Scientist: The target is an RNase III domain-containing protein from Candidatus Marsarchaeota: MNYNDLIRIVLDDKKYSIVGDALLNAAATLHSIDKGKPKSVRVKNTVLANALRQVGLSDIHRRSKHKLADIYEAIVGYAYLNNLITLEDLRSIFVRFESERLDSDAFIATLNFLIGKIKGEGKI

The starting binder is a nanobody: QVQLVESGGGSVQAGGSLRLSCAASGYTDSIDVMAWFRQAPGKGDERVAVIYEFVGATNYADSVKGRFTISQDNAKNTVYLQMNSLKPEDTALYYCASWTYDPGGGLTENWGQGTQVTVSS

Predicted complex (target, then binder):
Amino acid sequence: MNYNDLIRIVLDDKKYSIVGDALLNAAATLHSIDKGKPKSVRVKNTVLANALRQVGLSDIHRRSKHKLADIYEAIVGYAYLNNLITLEDLRSIFVRFESERLDSDAFIATLNFLIGKIKGEGKI
Amino acid sequence: QVQLVESGGGSVQAGGSLRLSCAASGYTDSIDVMAWFRQAPGKGDERVAVIYEFVGATNYADSVKGRFTISQDNAKNTVYLQMNSLKPEDTALYYCASWTYDPGGGLTENWGQGTQVTVSS
């Protein structure tokens, strides 16, 4: 299974983006606590879209930022619902970033981790 | 248990090139992230380049964009830093780092000892 197949799978079912959105916001909120600046965090669509664009997936650069953010969130939700990742995995990736405000580099690192887990299960 | 050993440092004239190597050993899983850092005299550490193994994405410090290239070989035991158009301000101790994310949220990071790069005018 390649990236295009993964994107088709995750877009066919809204549960993936719903779960992924919740997980990313929870992990980012925990990160703010870990960095001593506790606040409720919602991860911005532009940050997720920018991360997805930098990994060079086919046809992905033509999609709107909302659609790209939905795809990012759906990949997270897919990995979670298939027992490939936990909330603590996401939190541990964020720990190496010093700022409580996560930028696109943190989400490239997260995407790299997600793809590594999905490939390791033979799903890509 | 990952060990990182850098090589390829040395002295070179401004405008010259060097290729640094970072050989990784002692790991049982793929390394998720490899990066090159440098420390110049009187300055803090700077991440020069990073490569994300599974998505193939790379990123660079602004000071080296267009001059330096990070890459890895097919065996994925070694990463390289190709440094072109070297300047005296590139003089630093260059060292590599790796990150592996373990099941259950563990993070294992490793640092190499470094290799000296000296660029003379």

With each chain numbered sequentially, where do they meet?

Colleague: On a mostly helical target surface that includes Arg96, Asp105, Ile108, Asn112 and Phe113, reached mainly by the binder's CDR2 and CDR3 loops. The structures and binding effects are all computed and may be mistaken. Each mutant is a change to the binder, compared with the reference, meaning the best design so far.

Scientist: Take G104D, G105Q and G106Y in CDR3. The backbone of Gly105 hydrogen-bonds to target Asp89 and Ser92, while its neighbours only graze the target. Does this mutant retain less affinity?

Colleague: Yes, less is predicted. Tyr106 rests on target Glu88 and Ser92, but Asp104 and Gln105 find no stable partner, and binder Tyr101 loses its hydrogen bond to target Arg96. The loop may need some of that glycine flexibility.

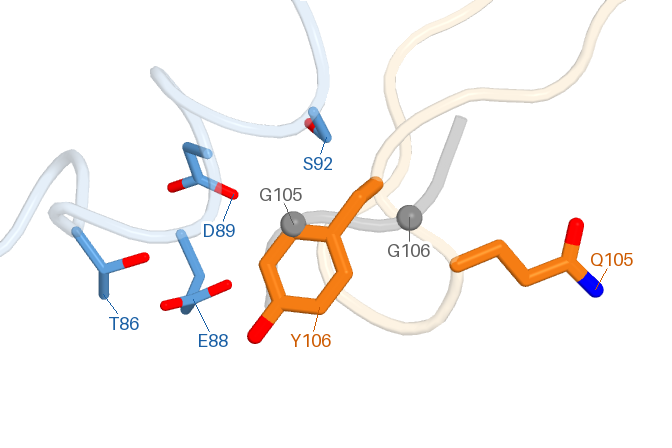
G105Q and G106Y near target Glu88, Asp89 and Ser92, with old side chains superimposed in gray, new ones orange and target residues blue. These views use one predicted model apiece and draw its polar contacts as dashes; some don't hold up in repeat predictions, and the text doesn't count them.

Scientist: Next come Y52S, D102L and P103V. In CDR2, Tyr52 hydrogen-bonds to target Asp105 and lies against Ile108, Ala109 and Asn112; the two CDR3 residues only brush the target. True or false: binding weakens.

Colleague: True, and greatly, in the prediction. No reliable pose emerges. Losing the tyrosine ring is a plausible cause, though the substitutions can't be separated.

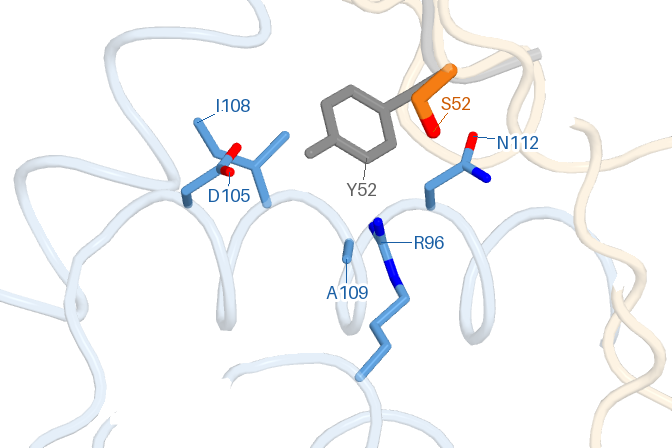
Y52S overlaid on the reference pose near target Asp105, Ile108, Ala109 and Asn112.

Scientist: Phe54 in CDR2 touches target Asn112 and Gly116, with a backbone hydrogen bond to the former. Does F54E keep, gain or lose binding?

Colleague: It is expected to keep it. Glu54 preserves those contacts, reaches target Ile115 and forms a salt bridge with Lys119. Hydrogen bonds from binder Glu53 and Tyr101 disappear, perhaps cancelling the benefit.

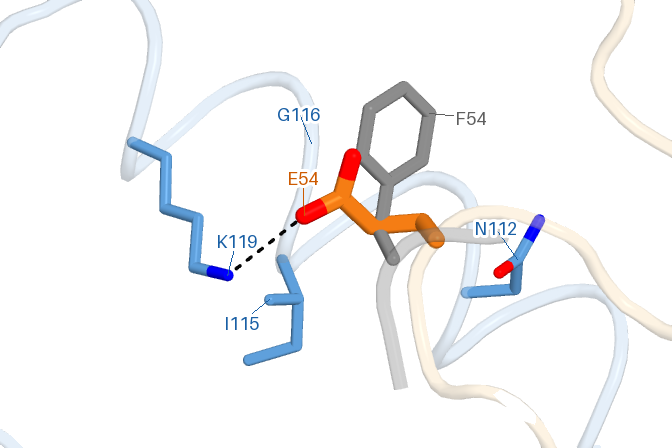
F54E with target Asn112, Ile115, Gly116 and Lys119.

Scientist: Binder Val55, also in CDR2, nestles against target Val55, Leu111, Asn112 and Ile115, and its backbone bonds to Asn112. Is affinity lower with V55A?

Colleague: Yes, the predicted affinity is far lower, and the binder has no convincing placement. Alanine probably leaves this hydrophobic patch underfilled.

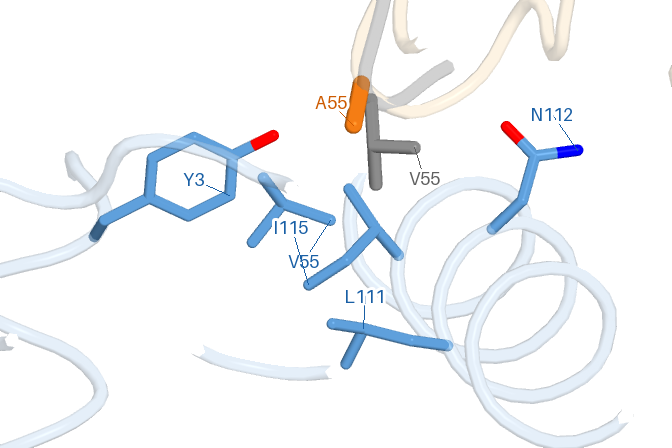
V55A overlaid on the reference pose near target Val55, Leu111 and Ile115.

Scientist: True or false: V55L, at that same patch, binds less tightly than the reference.

Colleague: True, with a large predicted loss and no dependable pose. Leucine is hydrophobic too, but longer and branched farther out, so shape seems to matter.

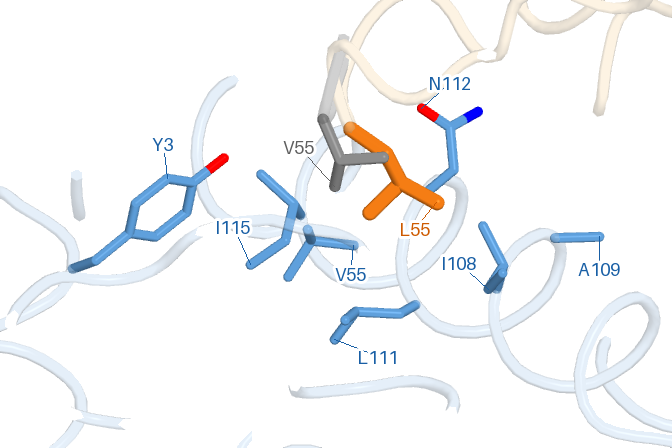
V55L overlaid on the reference pose near target Val55, Ile108, Leu111 and Ile115.

Scientist: Back to Phe54, against target Asn112 and Gly116. Should F54Q keep, gain or lose binding?

Colleague: It is predicted to gain. Gln54 holds both contacts and adds a backbone hydrogen bond with target Lys119. Elsewhere, binder Glu109 pairs with target Arg96, and binder Arg47 no longer sits near that like charge, although Tyr101 loses some packing. The gain may come from this wider adjustment. F54Q joins the reference.

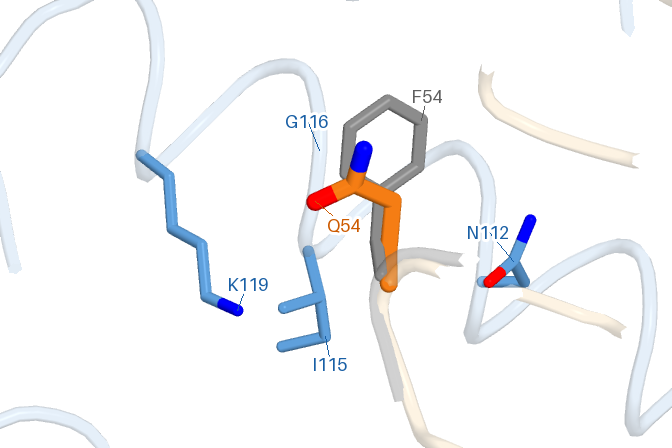
F54Q with target Asn112, Ile115, Gly116 and Lys119.

Scientist: Ala57 in CDR2 touches target Val55. Does A57V retain less affinity?

Colleague: No, it is modelled to hold more. Val57 keeps that contact and reaches target Ile108, probably covering more hydrophobic surface. A57V is carried forward too.

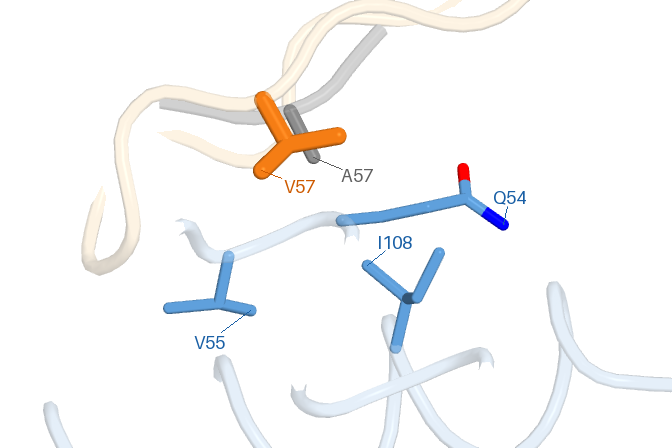
A57V with target Gln54, Val55 and Ile108.

Scientist: Now Q54L, W99D and L107Y. Gln54 contacts target Asn112, Gly116 and Lys119; in CDR3, Trp99 leans on target Arg96 and Leu107 on Ser92. True or false: this mutant binds less tightly.

Colleague: True, much less by prediction. Asp99 forms a salt bridge with target Arg96 and Tyr107 lies against that arginine, but Leu54 keeps only target Asn112, and binder Val55 loses target Ile115. A new charge pair apparently can't offset the lost contacts, though no one substitution can be blamed.

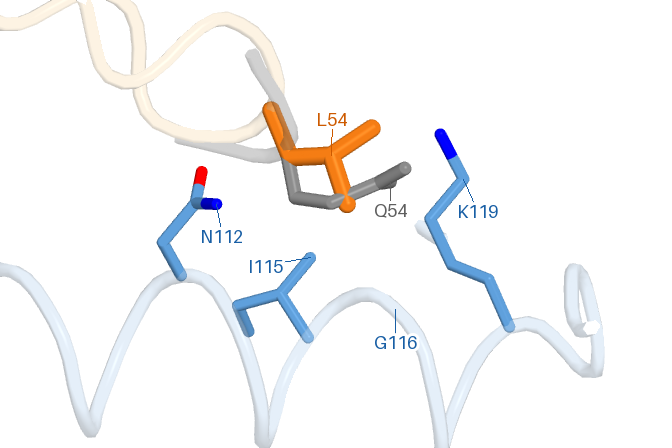
Q54L with target Asn112, Ile115, Gly116 and Lys119.

Scientist: Glu109 in CDR3 has a salt bridge with target Arg96. Does E109D keep, gain or lose binding?

Colleague: It is expected to keep it. The shorter acid still reaches the arginine, and hydrogen bonds lost from binder Tyr101 and Gly106 seem to cost little. The reference stays unchanged.

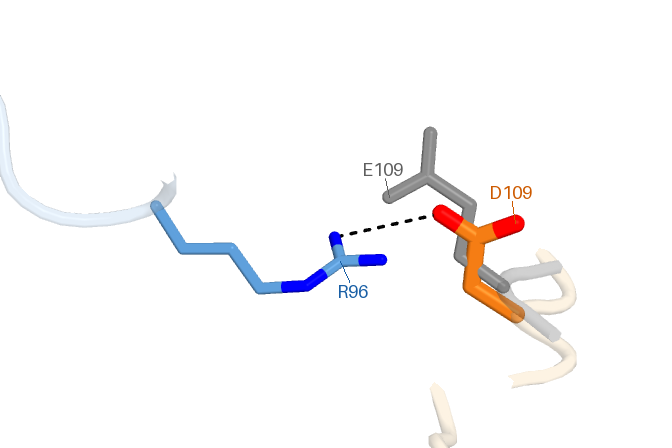
E109D with target Arg96.

Scientist: Consider V55P, Y101F and G106Y. Binder Val55 sits on its hydrophobic patch, Tyr101 in CDR3 now bonds to target Asn112 and touches Phe113, and the Gly106 backbone bonds to target Asp89. Is less affinity retained?

Colleague: Yes, far less is predicted, with no trustworthy pose. Proline lacks a backbone NH, phenylalanine lacks the hydroxyl, and tyrosine restricts the loop more than glycine. Any of these could contribute.

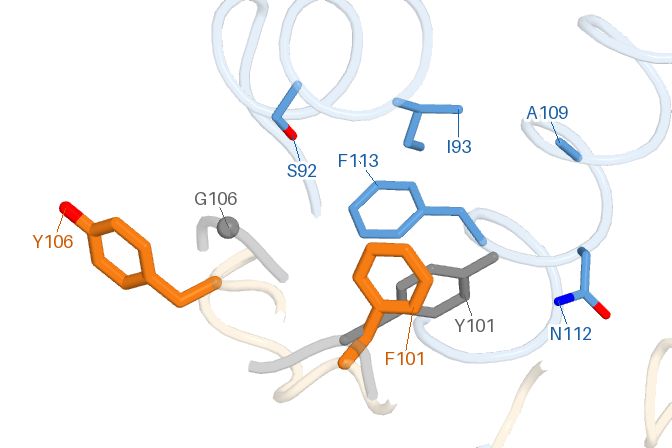
Y101F and G106Y overlaid on the reference pose near target Ser92, Ile93, Asn112 and Phe113.

Scientist: Asn59 in CDR2 hydrogen-bonds to target Asp105. True or false: N59Q weakens binding.

Colleague: True, sharply, in the model. Gln59 only skims target Gln54, Asp105 and Ile108, and binder Tyr52 stops packing against Asp105, although binder Gln54 gains a hydrogen bond to target Lys119. The longer side chain probably misplaces the amide.

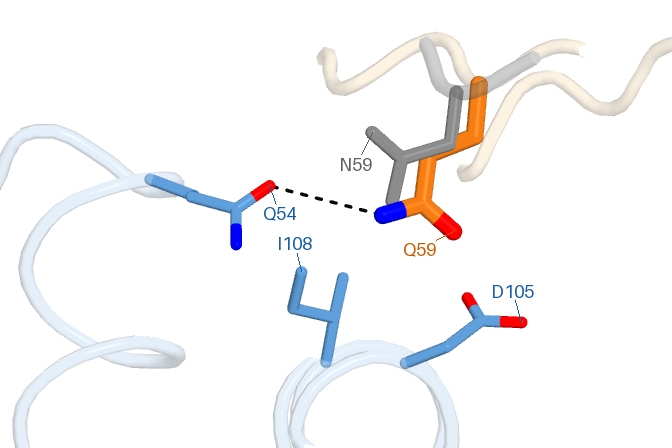
N59Q with target Gln54, Asp105 and Ile108.

Scientist: Binder Val55 contacts target Val55, Asn112 and Ile115. Does V55K keep, gain or lose binding?

Colleague: It is predicted to lose a great deal, and no clear pose remains. A long, charged side chain probably fits poorly on this small nonpolar patch.

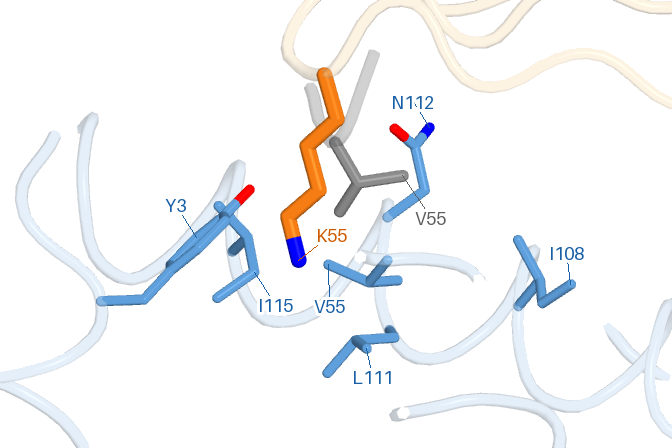
V55K overlaid on the reference pose near target Val55, Leu111 and Ile115.

Scientist: Does Y101R, replacing the tyrosine against target Asn112 and Phe113, retain less affinity?

Colleague: Yes, much less is expected, and the binding position becomes uncertain. Arginine may pack less well than the ring, and it would bring positive charge near target Lys117.

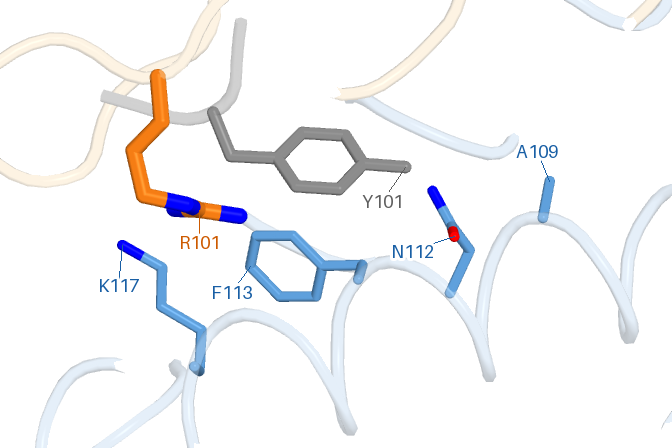
Y101R overlaid on the reference pose near target Asn112, Phe113 and Lys117.

Scientist: Tyr52 bonds to target Asp105 and covers Ile108, Ala109 and Asn112. True or false: Y52H binds less tightly.

Colleague: True; the computed loss is large, without a credible pose. Histidine's smaller, more polar ring probably can't both cover that surface and reach the aspartate.

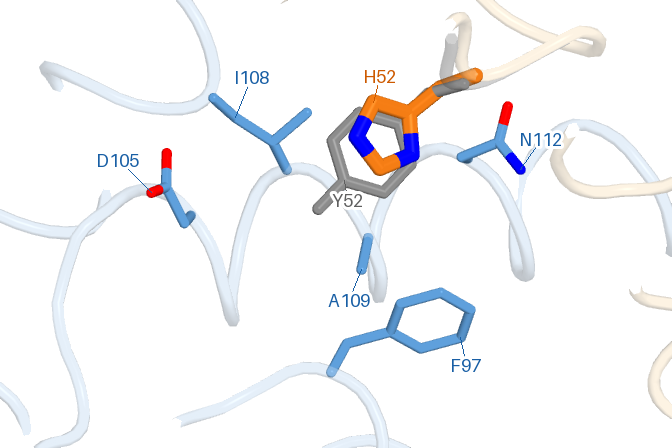
Y52H with target Phe97, Asp105, Ile108, Ala109 and Asn112.

Scientist: Returning to Asn59 and its hydrogen bond with target Asp105, does N59D keep, gain or lose binding?

Colleague: A heavy loss is predicted. Asp59 makes no lasting contact, and both Tyr52 and framework Arg47 of the binder let go of target Asp105. Swapping a hydrogen-bond donor for a like charge probably disrupts the whole cluster.

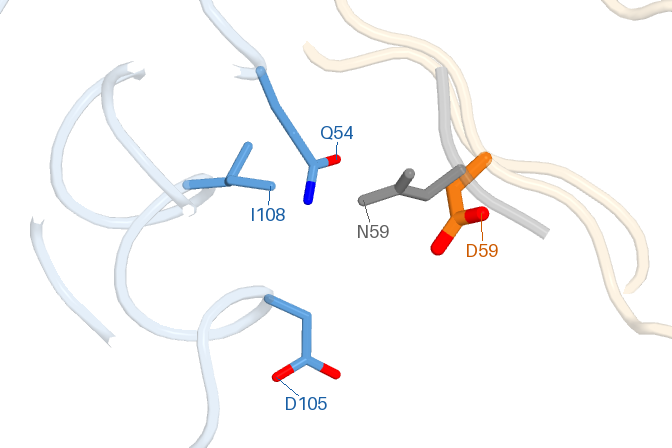
N59D with target Gln54, Asp105 and Ile108.

Scientist: Take V55I, N59D and Y101M together. The old residues contact the hydrophobic patch, target Asp105, and target Asn112 and Phe113, respectively. Is affinity lower?

Colleague: Yes, far lower in the prediction, with no settled pose. N59D does that much harm alone, so this says little about isoleucine or methionine.

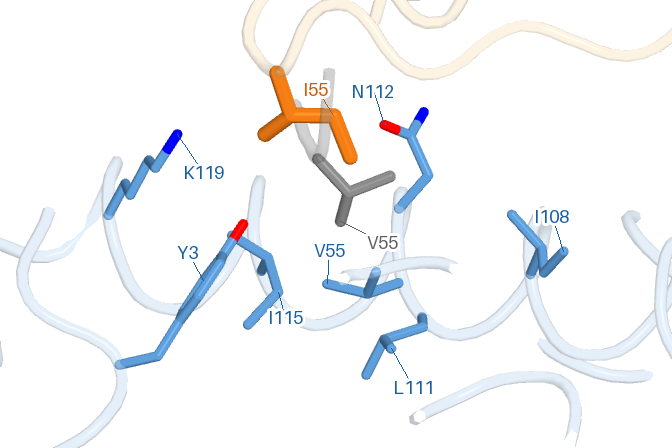
V55I overlaid on the reference pose near target Val55, Leu111 and Ile115.

Scientist: Now D32L, Q54V and E109D. Asp32 in CDR1 bonds through its backbone to target Asn112, Gln54 contacts target Asn112, Gly116 and Lys119, and Glu109 pairs with target Arg96. True or false: binding weakens.

Colleague: False; it is predicted to tighten. Leu32 keeps the backbone bond and Asp109 the salt bridge. Val54 trades target Lys119 for packing on Ile115, and binder Leu107 reaches target Phe113, while binder Tyr101 and Asp102 each lose a hydrogen bond. Added hydrophobic contact may explain the gain. E109D alone was neutral, but the credit can't be divided. All three are kept.

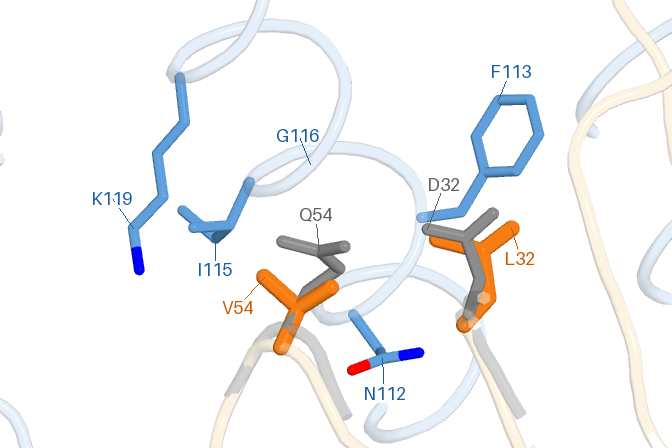
Q54V and D32L with target Asn112, Phe113, Ile115, Gly116 and Lys119.

Scientist: Which design is best overall?

Colleague: That one, which has a confidently modelled interface and is predicted to bind far better than the start. It carries D32L, F54V, A57V and E109D: QVQLVESGGGSVQAGGSLRLSCAASGYTDSILVMAWFRQAPGKGDERVAVIYEVVGVTNYADSVKGRFTISQDNAKNTVYLQMNSLKPEDTALYYCASWTYDPGGGLTDNWGQGTQVTVSS

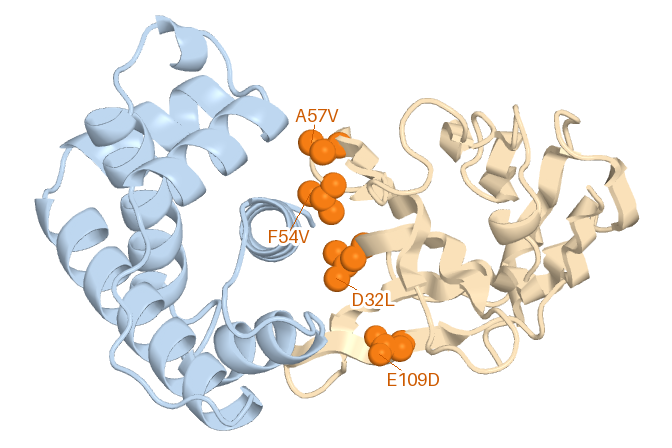
The final complex, with the target pale blue, the binder pale orange and side chains that differ from the start as orange spheres.

Scientist: So what does this target want from a binder?

Colleague: The predictions favor a closely fitted CDR2. Valines at binder positions 55 and 57 cover the patch formed by target Val55, Ile108 and Ile115. Binder Tyr52 and Asn59 donate hydrogen bonds to target Asp105, with Arg47 supplying the opposite charge. Target Asn112 takes backbone bonds from binder positions 32 and 53 to 55. Position 54 is more forgiving, with glutamine or valine in the better designs.

In CDR3, they favor Tyr101 and Leu107 against target Phe113, and Trp99 plus either acid at 109 against target Arg96. They argue against a smaller, longer or charged residue at binder position 55, a smaller ring at 52, a longer amide or an acid at 59, arginine at 101, and replacing the glycines at 104 to 106 all at once.